Nanobody variants against an Hsp20/alpha crystallin family protein

An arginine on a short helix marked one edge of the site, beside strands bearing valine, isoleucine and leucine side chains. The target was an Hsp20/alpha crystallin family protein from a Planctomycetales bacterium, and the binder was a nanobody. All structures and outcomes were computed predictions, judged at the interface rather than measured.

Target sequence: MAERHSFFVPTRHPCAPDWQPPVDVYRCPRGWLVKVDLAGVRRDEIRVSCRQRQLVITGERRDCRVIDGQQAYSMEICYSQFERRIELPVEIEQLDIQVDYRDGMLLISLSQEGSS

Starting binder: QVQLVESGGGLVQAGGSLRLSCAVSGRSIRNRTVGWFRQAPGKEREFVATIRGSSGDTLYADSVKGRFTISRDTAKNMVFLQMNSLKIEDTALYYCAVSLINWLGGPYDPSDYNYWGQGTQVTVSS

Predicted starting complex, target first:
Amino acid sequence: MAERHSFFVPTRHPCAPDWQPPVDVYRCPRGWLVKVDLAGVRRDEIRVSCRQRQLVITGERRDCRVIDGQQAYSMEICYSQFERRIELPVEIEQLDIQVDYRDGMLLISLSQEGSS
Amino acid sequence: QVQLVESGGGLVQAGGSLRLSCAVSGRSIRNRTVGWFRQAPGKEREFVATIRGSSGDTLYADSVKGRFTISRDTAKNMVFLQMNSLKIEDTALYYCAVSLINWLGGPYDPSDYNYWGQGTQVTVSS
């Protein structure tokens, strides 16, 4: 249960120490598609790795606007380090993994290459 | 199990040439990003060259541009680094690496590579 006061950031710290970006996972005819919502994250701040059955997405979202005299009125956006671990029901190191980043959405396609 | 074996290193005089080879087993390098890195004593591993699997695009570190050429033979599952006009500062342990993750338009960072060889020593003498 979250406690909220007018004009305060919630007393819970949903972003500390690492926040977890939202993720959708799709099963496709030839593999998997993983979508990670990283709005506001620079491409060069995103790291993707895989081991066995796990994808790990890490990085940092920087708060790029600080204006003298600004006061918090209502704040919900998480900043700083993020980490998301995604386990698929198959070994993924053997798959063809293509990664693209467009409009704040990280797209990870995992497909089976031909046998042999 | 993916294995990478580098070869072709050795001792060479400045101005000379060497050709490094990397044999990859256990997985095809077709459509995969493959790179060469090097590490001199007391220094961090640094990027040398990469060839992107899907497009074949190449990228070189500024220090080697015009002197080194990365290439591949997908039928033999091999990657090569032709090193010409070698300089003393090229002395290093050279590593071949393969990435399972193909960034479309992304940078070629060592942390993006999943499999590494044990390296082959290149020593350039004056």
């Amino acid at each position: 249960m979250a406690e909220r006061h007018s004009f305060f950031v919630p007393t819970r710290h949903p972003c500390a120490p690492d926040w977890q970006p939202p993720v959708d996972v799709y099963r496709c005819p030839r593999g998997w598609l993983v979508k990670v919502d990283l709005a506001g994250v620079r491409r060069d701040e995103i790291r993707v790795s895989c081991r066995q059955r796990q994808l790990v997405i890490t990085g940092e979202r920087r708060d790029c606007r600080v204006i003298d005299g600004q006061q918090a009125y209502s704040m919900e956006i998480c900043y700083s380090q993020f980490e998301r671990r995604i386990e698929l029901p198959v070994e993924i190191e053997q798959l063809d993994i293509q990664v693209d980043y467009r409009d704040g959405m990280l797209l990870i396609s995992l497909s089976q290459e031909g046998s042999s | 199990q993916v294995q990478l074996v580098e070869s072709g290193g050795g001792l060479v005089q400045a101005g000379g040439s060497l050709r490094l080879s990397c044999a990859v087993s256990g997985r095809s390098i077709r459509n995969r990003t493959v790179g060469w890195f090097r590490q001199a004593p007391g220094k961090e591993r640094e990027f040398v060259a990469t060839i992107r699997g899907s497009s074949g695009d190449t990228l070189y570190a500024d220090s080697v541009k015009g002197r080194f050429t990365i290439s591949r033979d997908t039928a033999k599952n091999m990657v090569f680094l032709q090193m010409n006009s070698l300089k003393i500062e090229d002395t290093a342990l050279y590593y071949c690496a393969v990435s399972l993750i193909n960034w479309l338009g992304g940078p070629y960072d060592p942390s993006d590579y999943n499999y590494w060889g044990q390296g082959t020593q290149v020593t350039v003498s004056s």

Numbering was sequential along each chain, with no antibody scheme. At the start, the binder's CDR3 loop lay along a target strand, with N102 and L104 making backbone hydrogen bonds to it. Binder I101 and W103 rested against mostly nonpolar side chains, and W103 also reached the arginine, target R43.

Variant 1. Replacing R to H at position 32 and W to V at position 103 gave a weaker predicted binder than the starting design. Binder W103 had nestled against target R43, I46, V48, V99 and L106, while R32 only grazed the site. The variant could not be placed reliably. Valine probably covered too little of that surface, though neither replacement was isolated.

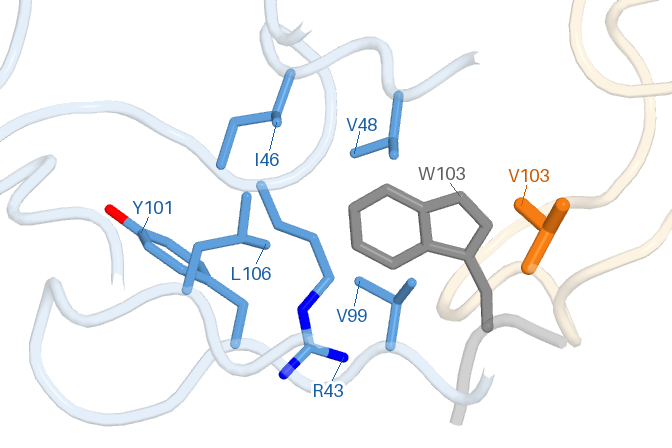
W to V at position 103, overlaid on the earlier pose, with the old side chain gray, the new one orange and target residues including R43, I46, V48 and V99 blue. Throughout, dashed lines are the polar contacts of just the one model drawn; some don't hold up in repeat predictions, and the text doesn't count them.

Variant 2. With G to P at position 106, the binder's modelled hold loosened. The glycine had only brushed target R43, and no dependable pose emerged with proline. Proline restricts the backbone, so it may have disfavored the shape CDR3 needed.

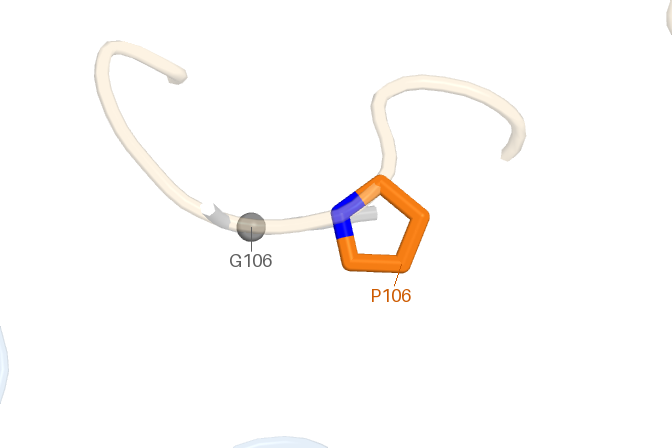
G to P at position 106, overlaid on the earlier pose, with no target residue close enough to draw.

Variant 3. Given R to Y at position 32, the binder was expected to bind worse. The arginine had lightly touched target Q94, L95 and D96, and the variant's placement was uncertain. Losing a positive charge near D96 may have mattered, but such faint contacts explained little.

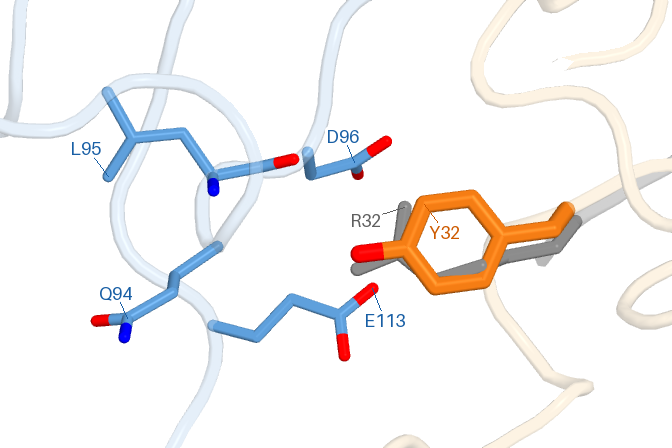
R to Y at position 32, overlaid on the earlier pose beside target Q94, L95, D96 and E113.

Variant 4. Once G to S at position 56 was introduced, the predicted interaction strengthened, and this variant became the current lead. Neither residue at this CDR2 position kept steady contact with the target, so the contacts did not explain the gain.

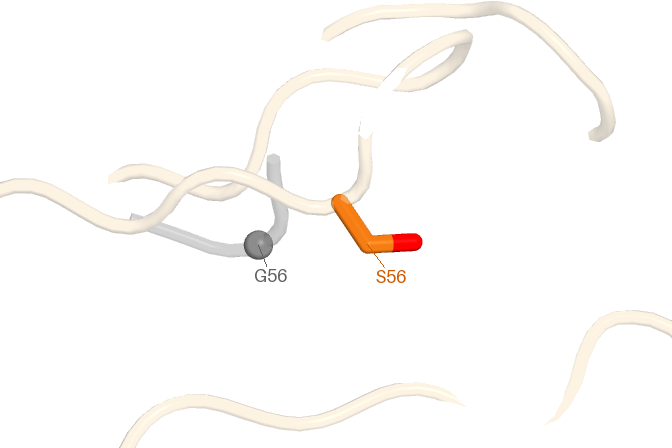
G to S at position 56, with no target residue near enough to show.

Variant 5. L to G at position 104: predicted binding down against the current lead. The backbone hydrogen bond with target V99 survived, but the leucine's packing against target D100 was gone. This suggested that the side chain added something beyond backbone pairing.

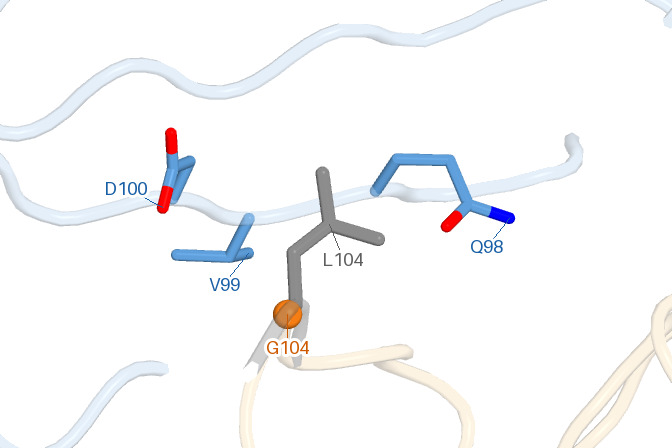
L to G at position 104, with target Q98, V99 and D100.

Variant 6. Next came D to L at position 109. It helped predicted binding and was carried forward. The aspartate had no lasting contact, whereas leucine lay against target D44, and binder S111 now met target R47. Both the added packing and the removal of a negative charge near D44 could have contributed.

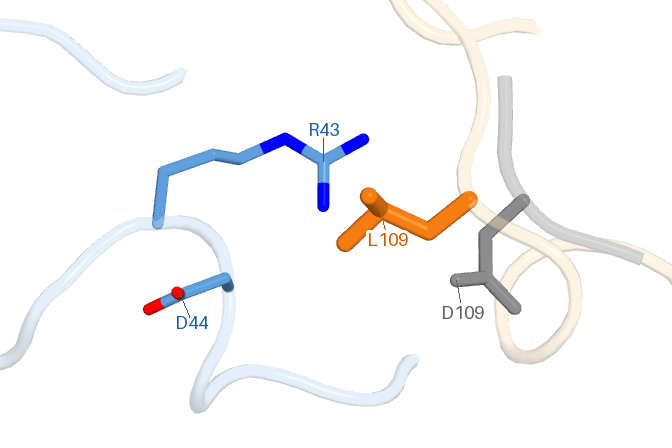
D to L at position 109, with target R43 and D44.

Variant 7. The variant with W to D at position 103 and L to N at position 109 was a far weaker predicted binder than the current lead. In a shifted pose, binder D103 formed a salt bridge and a backbone hydrogen bond with target R43, but the tryptophan's broad packing vanished. Position 109 moved from target D44 to R47. The new charge pair apparently could not offset the combined losses.

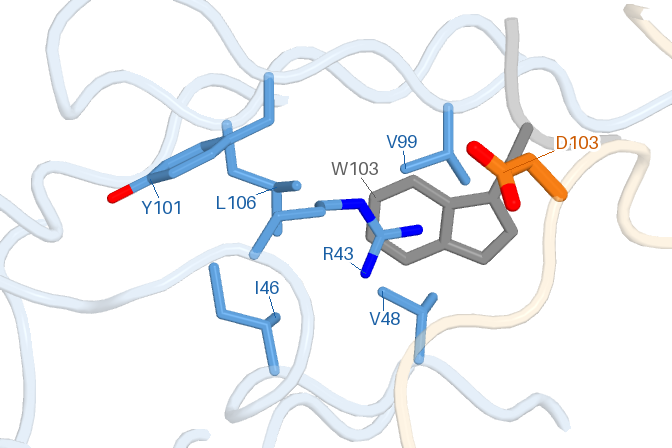
W to D at position 103, with target R43, I46, V48, V99 and L106.

Variant 8. With I to F at position 101 and N to S at position 102, the computed hold loosened greatly. Binder I101 had sat against target V48, I97 and V99, while binder N102 hydrogen-bonded to target D96 and paired with the strand. No trustworthy pose remained. The ring may have been too bulky, the serine too short, or both.

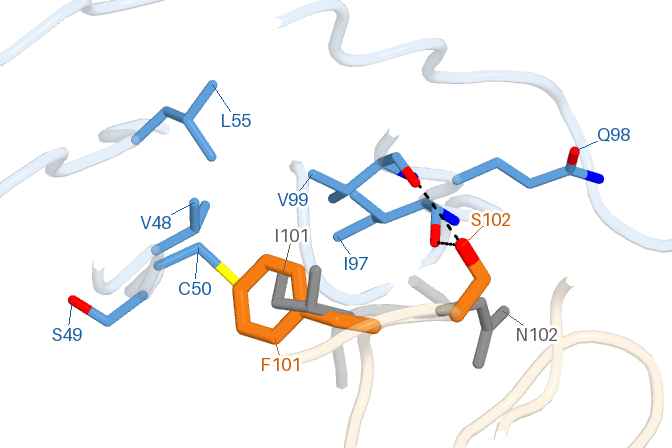
I to F at position 101 and N to S at position 102, with target V48, C50, I97, Q98 and V99.

Variant 9. Given R to I at position 32 and I to T at position 101, the binder was expected to bind far worse. In the current lead, R32 hydrogen-bonded to the backbone of target E93, Q94 and L95 and formed a salt bridge with target E113. An isoleucine side chain could do neither, and threonine brought a hydroxyl to a nonpolar patch. Either might have hurt, but the new pose was unresolved.

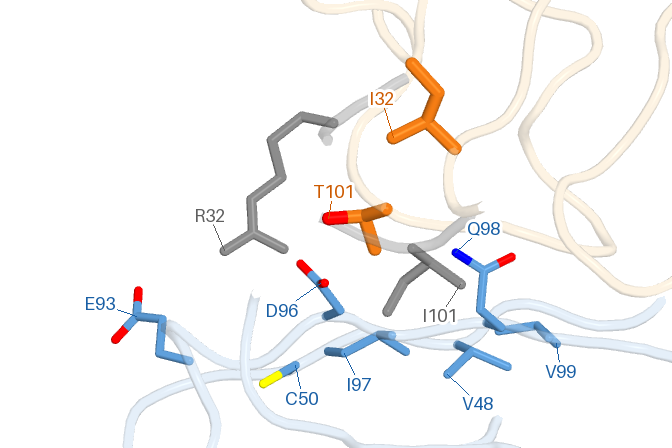
R to I at position 32 and I to T at position 101, with target V48, E93, D96, I97 and V99.

Variant 10. Once N to R at position 31 and N to H at position 114 were introduced, the modelled interaction strengthened, and both were kept. Each asparagine had only skimmed the target. Binder R31 now made a salt bridge with target E113, and binder H114 hydrogen-bonded to the backbone of target V48 and leaned on S49. Together these seemed to outweigh the lost bond from binder R32 to target L95.

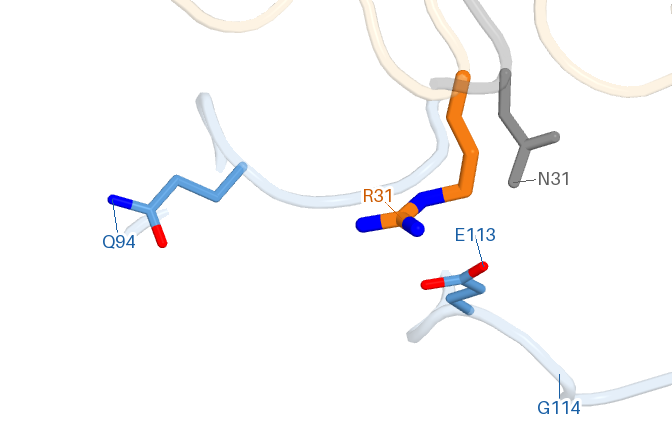
N to R at position 31, with target Q94, E113 and G114.

Variant 11. W to F at position 103 and D to N at position 112: predicted binding sharply down against the current lead. Phenylalanine offered a smaller ring to the patch around target I46 and V48, and asparagine lacked the charge behind binder D112's salt bridge with target R43. No reliable pose was found, and the two effects could not be separated.

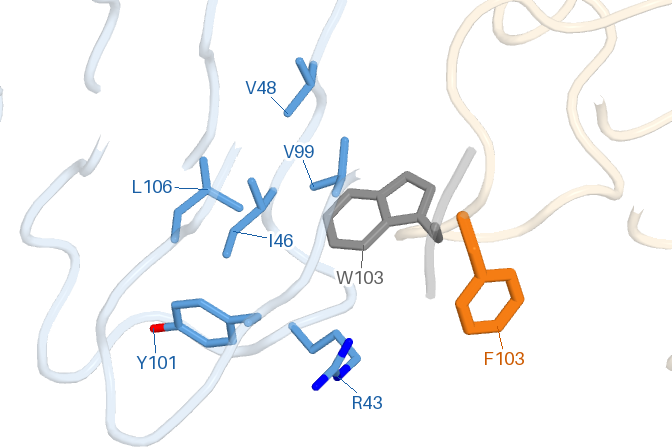
W to F at position 103, with target R43, I46, V48, V99 and L106.

Variant 12. Then came I to V at position 101 with P to S at position 107. The pair helped computed binding and entered the current lead. Valine kept contact with target I97 and V99 but gave up V48, while serine, like proline, only grazed target R43. Binder R31 gained a salt bridge with target D96, and new hydrogen bonds joined binder N102 to the target I97 backbone and the binder G106 backbone to target R43. Either replacement may have let the loop settle better.

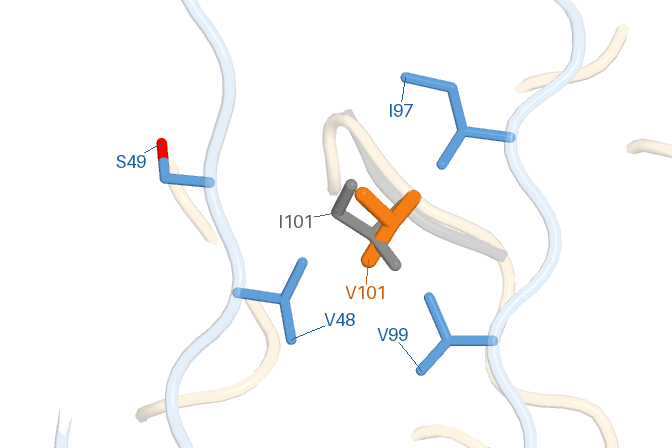
I to V at position 101, with target V48, S49, I97 and V99.

Variant 13. The variant with N to L at position 102 was a far weaker predicted binder than the current lead. The asparagine had hydrogen-bonded to target D96 and the backbone of I97 and V99. In a different pose, leucine instead paired with the backbone of target V48 and touched S49, C50 and I97. The polar side chain had probably held the loop in register.

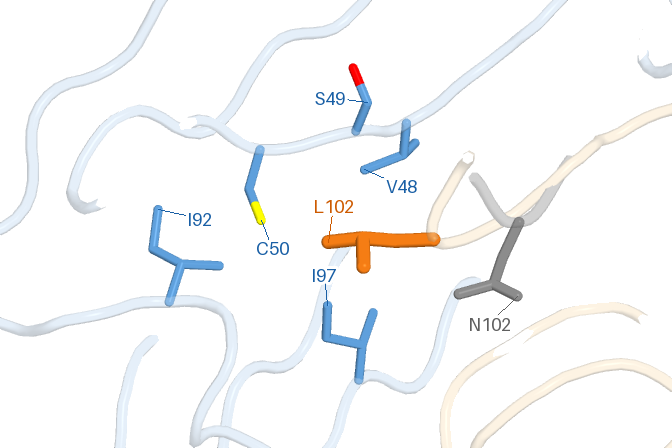
N to L at position 102, with the old binder laid onto the new pose beside target V48, S49, C50 and I97.

Variant 14. With D to A at position 112, the predicted hold loosened. The salt bridge with target R43 disappeared, and alanine found no steady partner. The pose shifted, separating binder N102 from target D96 and bringing binder R52 near the like charge of target R43. The aspartate had likely helped anchor the binder's orientation.

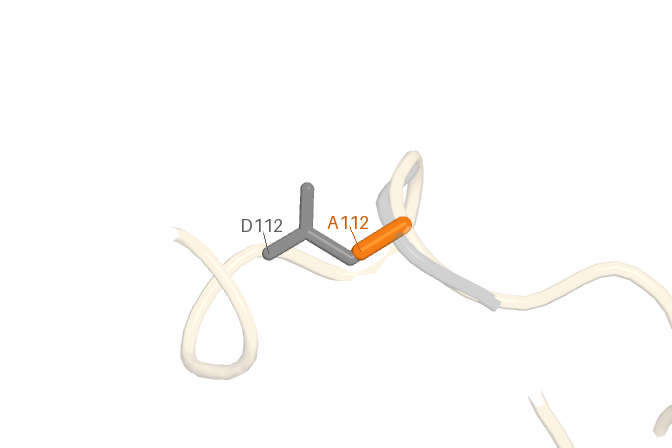
D to A at position 112, with the old binder laid onto the new pose and no target residue within drawing range.

Variant 15. Given R to E at position 30 and S to T at position 54, the binder was expected to bind about the same, and neither was kept. Position 30 lost a faint contact with target S115, position 54 lost its hydrogen bond to target Q98, and binder N102 lost its bond to target D96. The contacts did not explain why these losses cost so little.

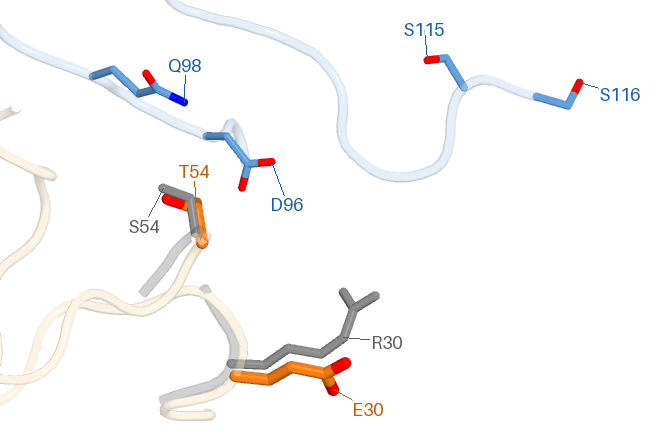
R to E at position 30 and S to T at position 54, with target D96, Q98, S115 and S116.

Variant 16. Once L to V at position 104 was introduced, the modelled interaction weakened severely. Leucine had lain against target Q98 and D100 and paired with the V99 backbone, but valine kept none of this. Binder W103 also lost target V48, and bonds from binder R31 and G106 broke. Since glycine had preserved the pairing in an earlier lead, branching close to the backbone may have been the added problem.

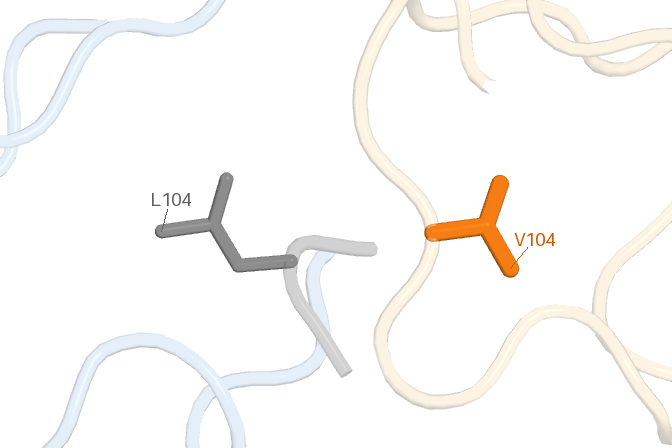
L to V at position 104, with the old binder laid onto the new pose and no target residue close enough to draw.

Variant 17. L to M at position 100 and S to R at position 111: predicted binding about flat, leaving the current lead in place. Methionine kept target C50 and added E93. Arginine hydrogen-bonded to the backbone of target D44 and E45 and, through its own backbone, to R47, while binder L109 lost its packing on target R43. The extra contacts brought no clear benefit.

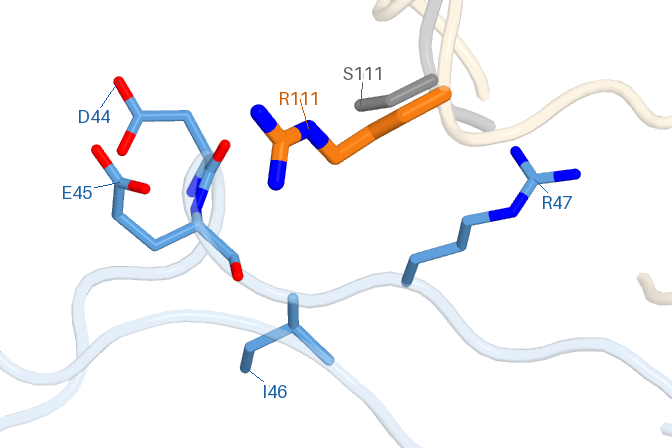
S to R at position 111, with target D44, E45, I46 and R47.

The best design was variant 12, predicted to bind far better than the start, with a confidently modelled interface. It carried R31, S56, V101, S107, L109 and H114.

Final binder: QVQLVESGGGLVQAGGSLRLSCAVSGRSIRRRTVGWFRQAPGKEREFVATIRGSSSDTLYADSVKGRFTISRDTAKNMVFLQMNSLKIEDTALYYCAVSLVNWLGGSYLPSDYHYWGQGTQVTVSS

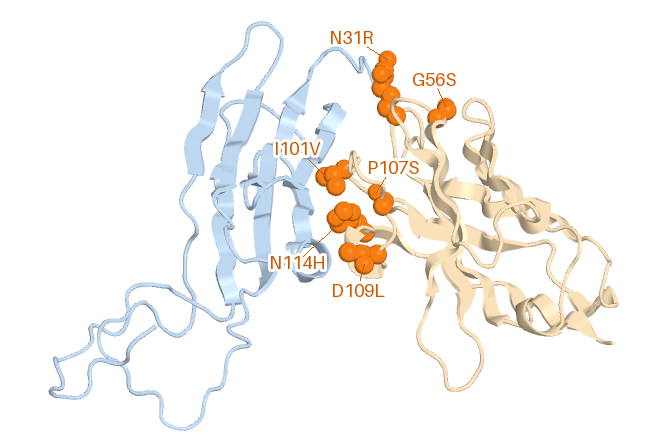
The whole final complex, with the target pale blue, the binder pale orange and side chains that differ from the start as orange spheres.

Overall, the predictions favored a CDR3 paired with the target strand at I97 and V99. On the binder, this meant a compact nonpolar side chain at 101, asparagine at 102 for hydrogen bonding, and leucine at 104 for packing. Tryptophan appeared best suited to 103, although it was never replaced alone. Around this core, the models favored aspartate at 112 opposite target R43, leucine over aspartate at 109 beside target D44, and arginine at 32 near target E93. Binder R31 and H114 helped as a pair, and S56 helped without steady contact.

The predictions argued against leucine at 102, glycine or valine at 104, proline at 106, tyrosine at 32 and loss of the charge at 112. Smaller residues at 103 and aromatic or polar ones at 101 also looked unfavorable, on the less certain evidence of paired replacements.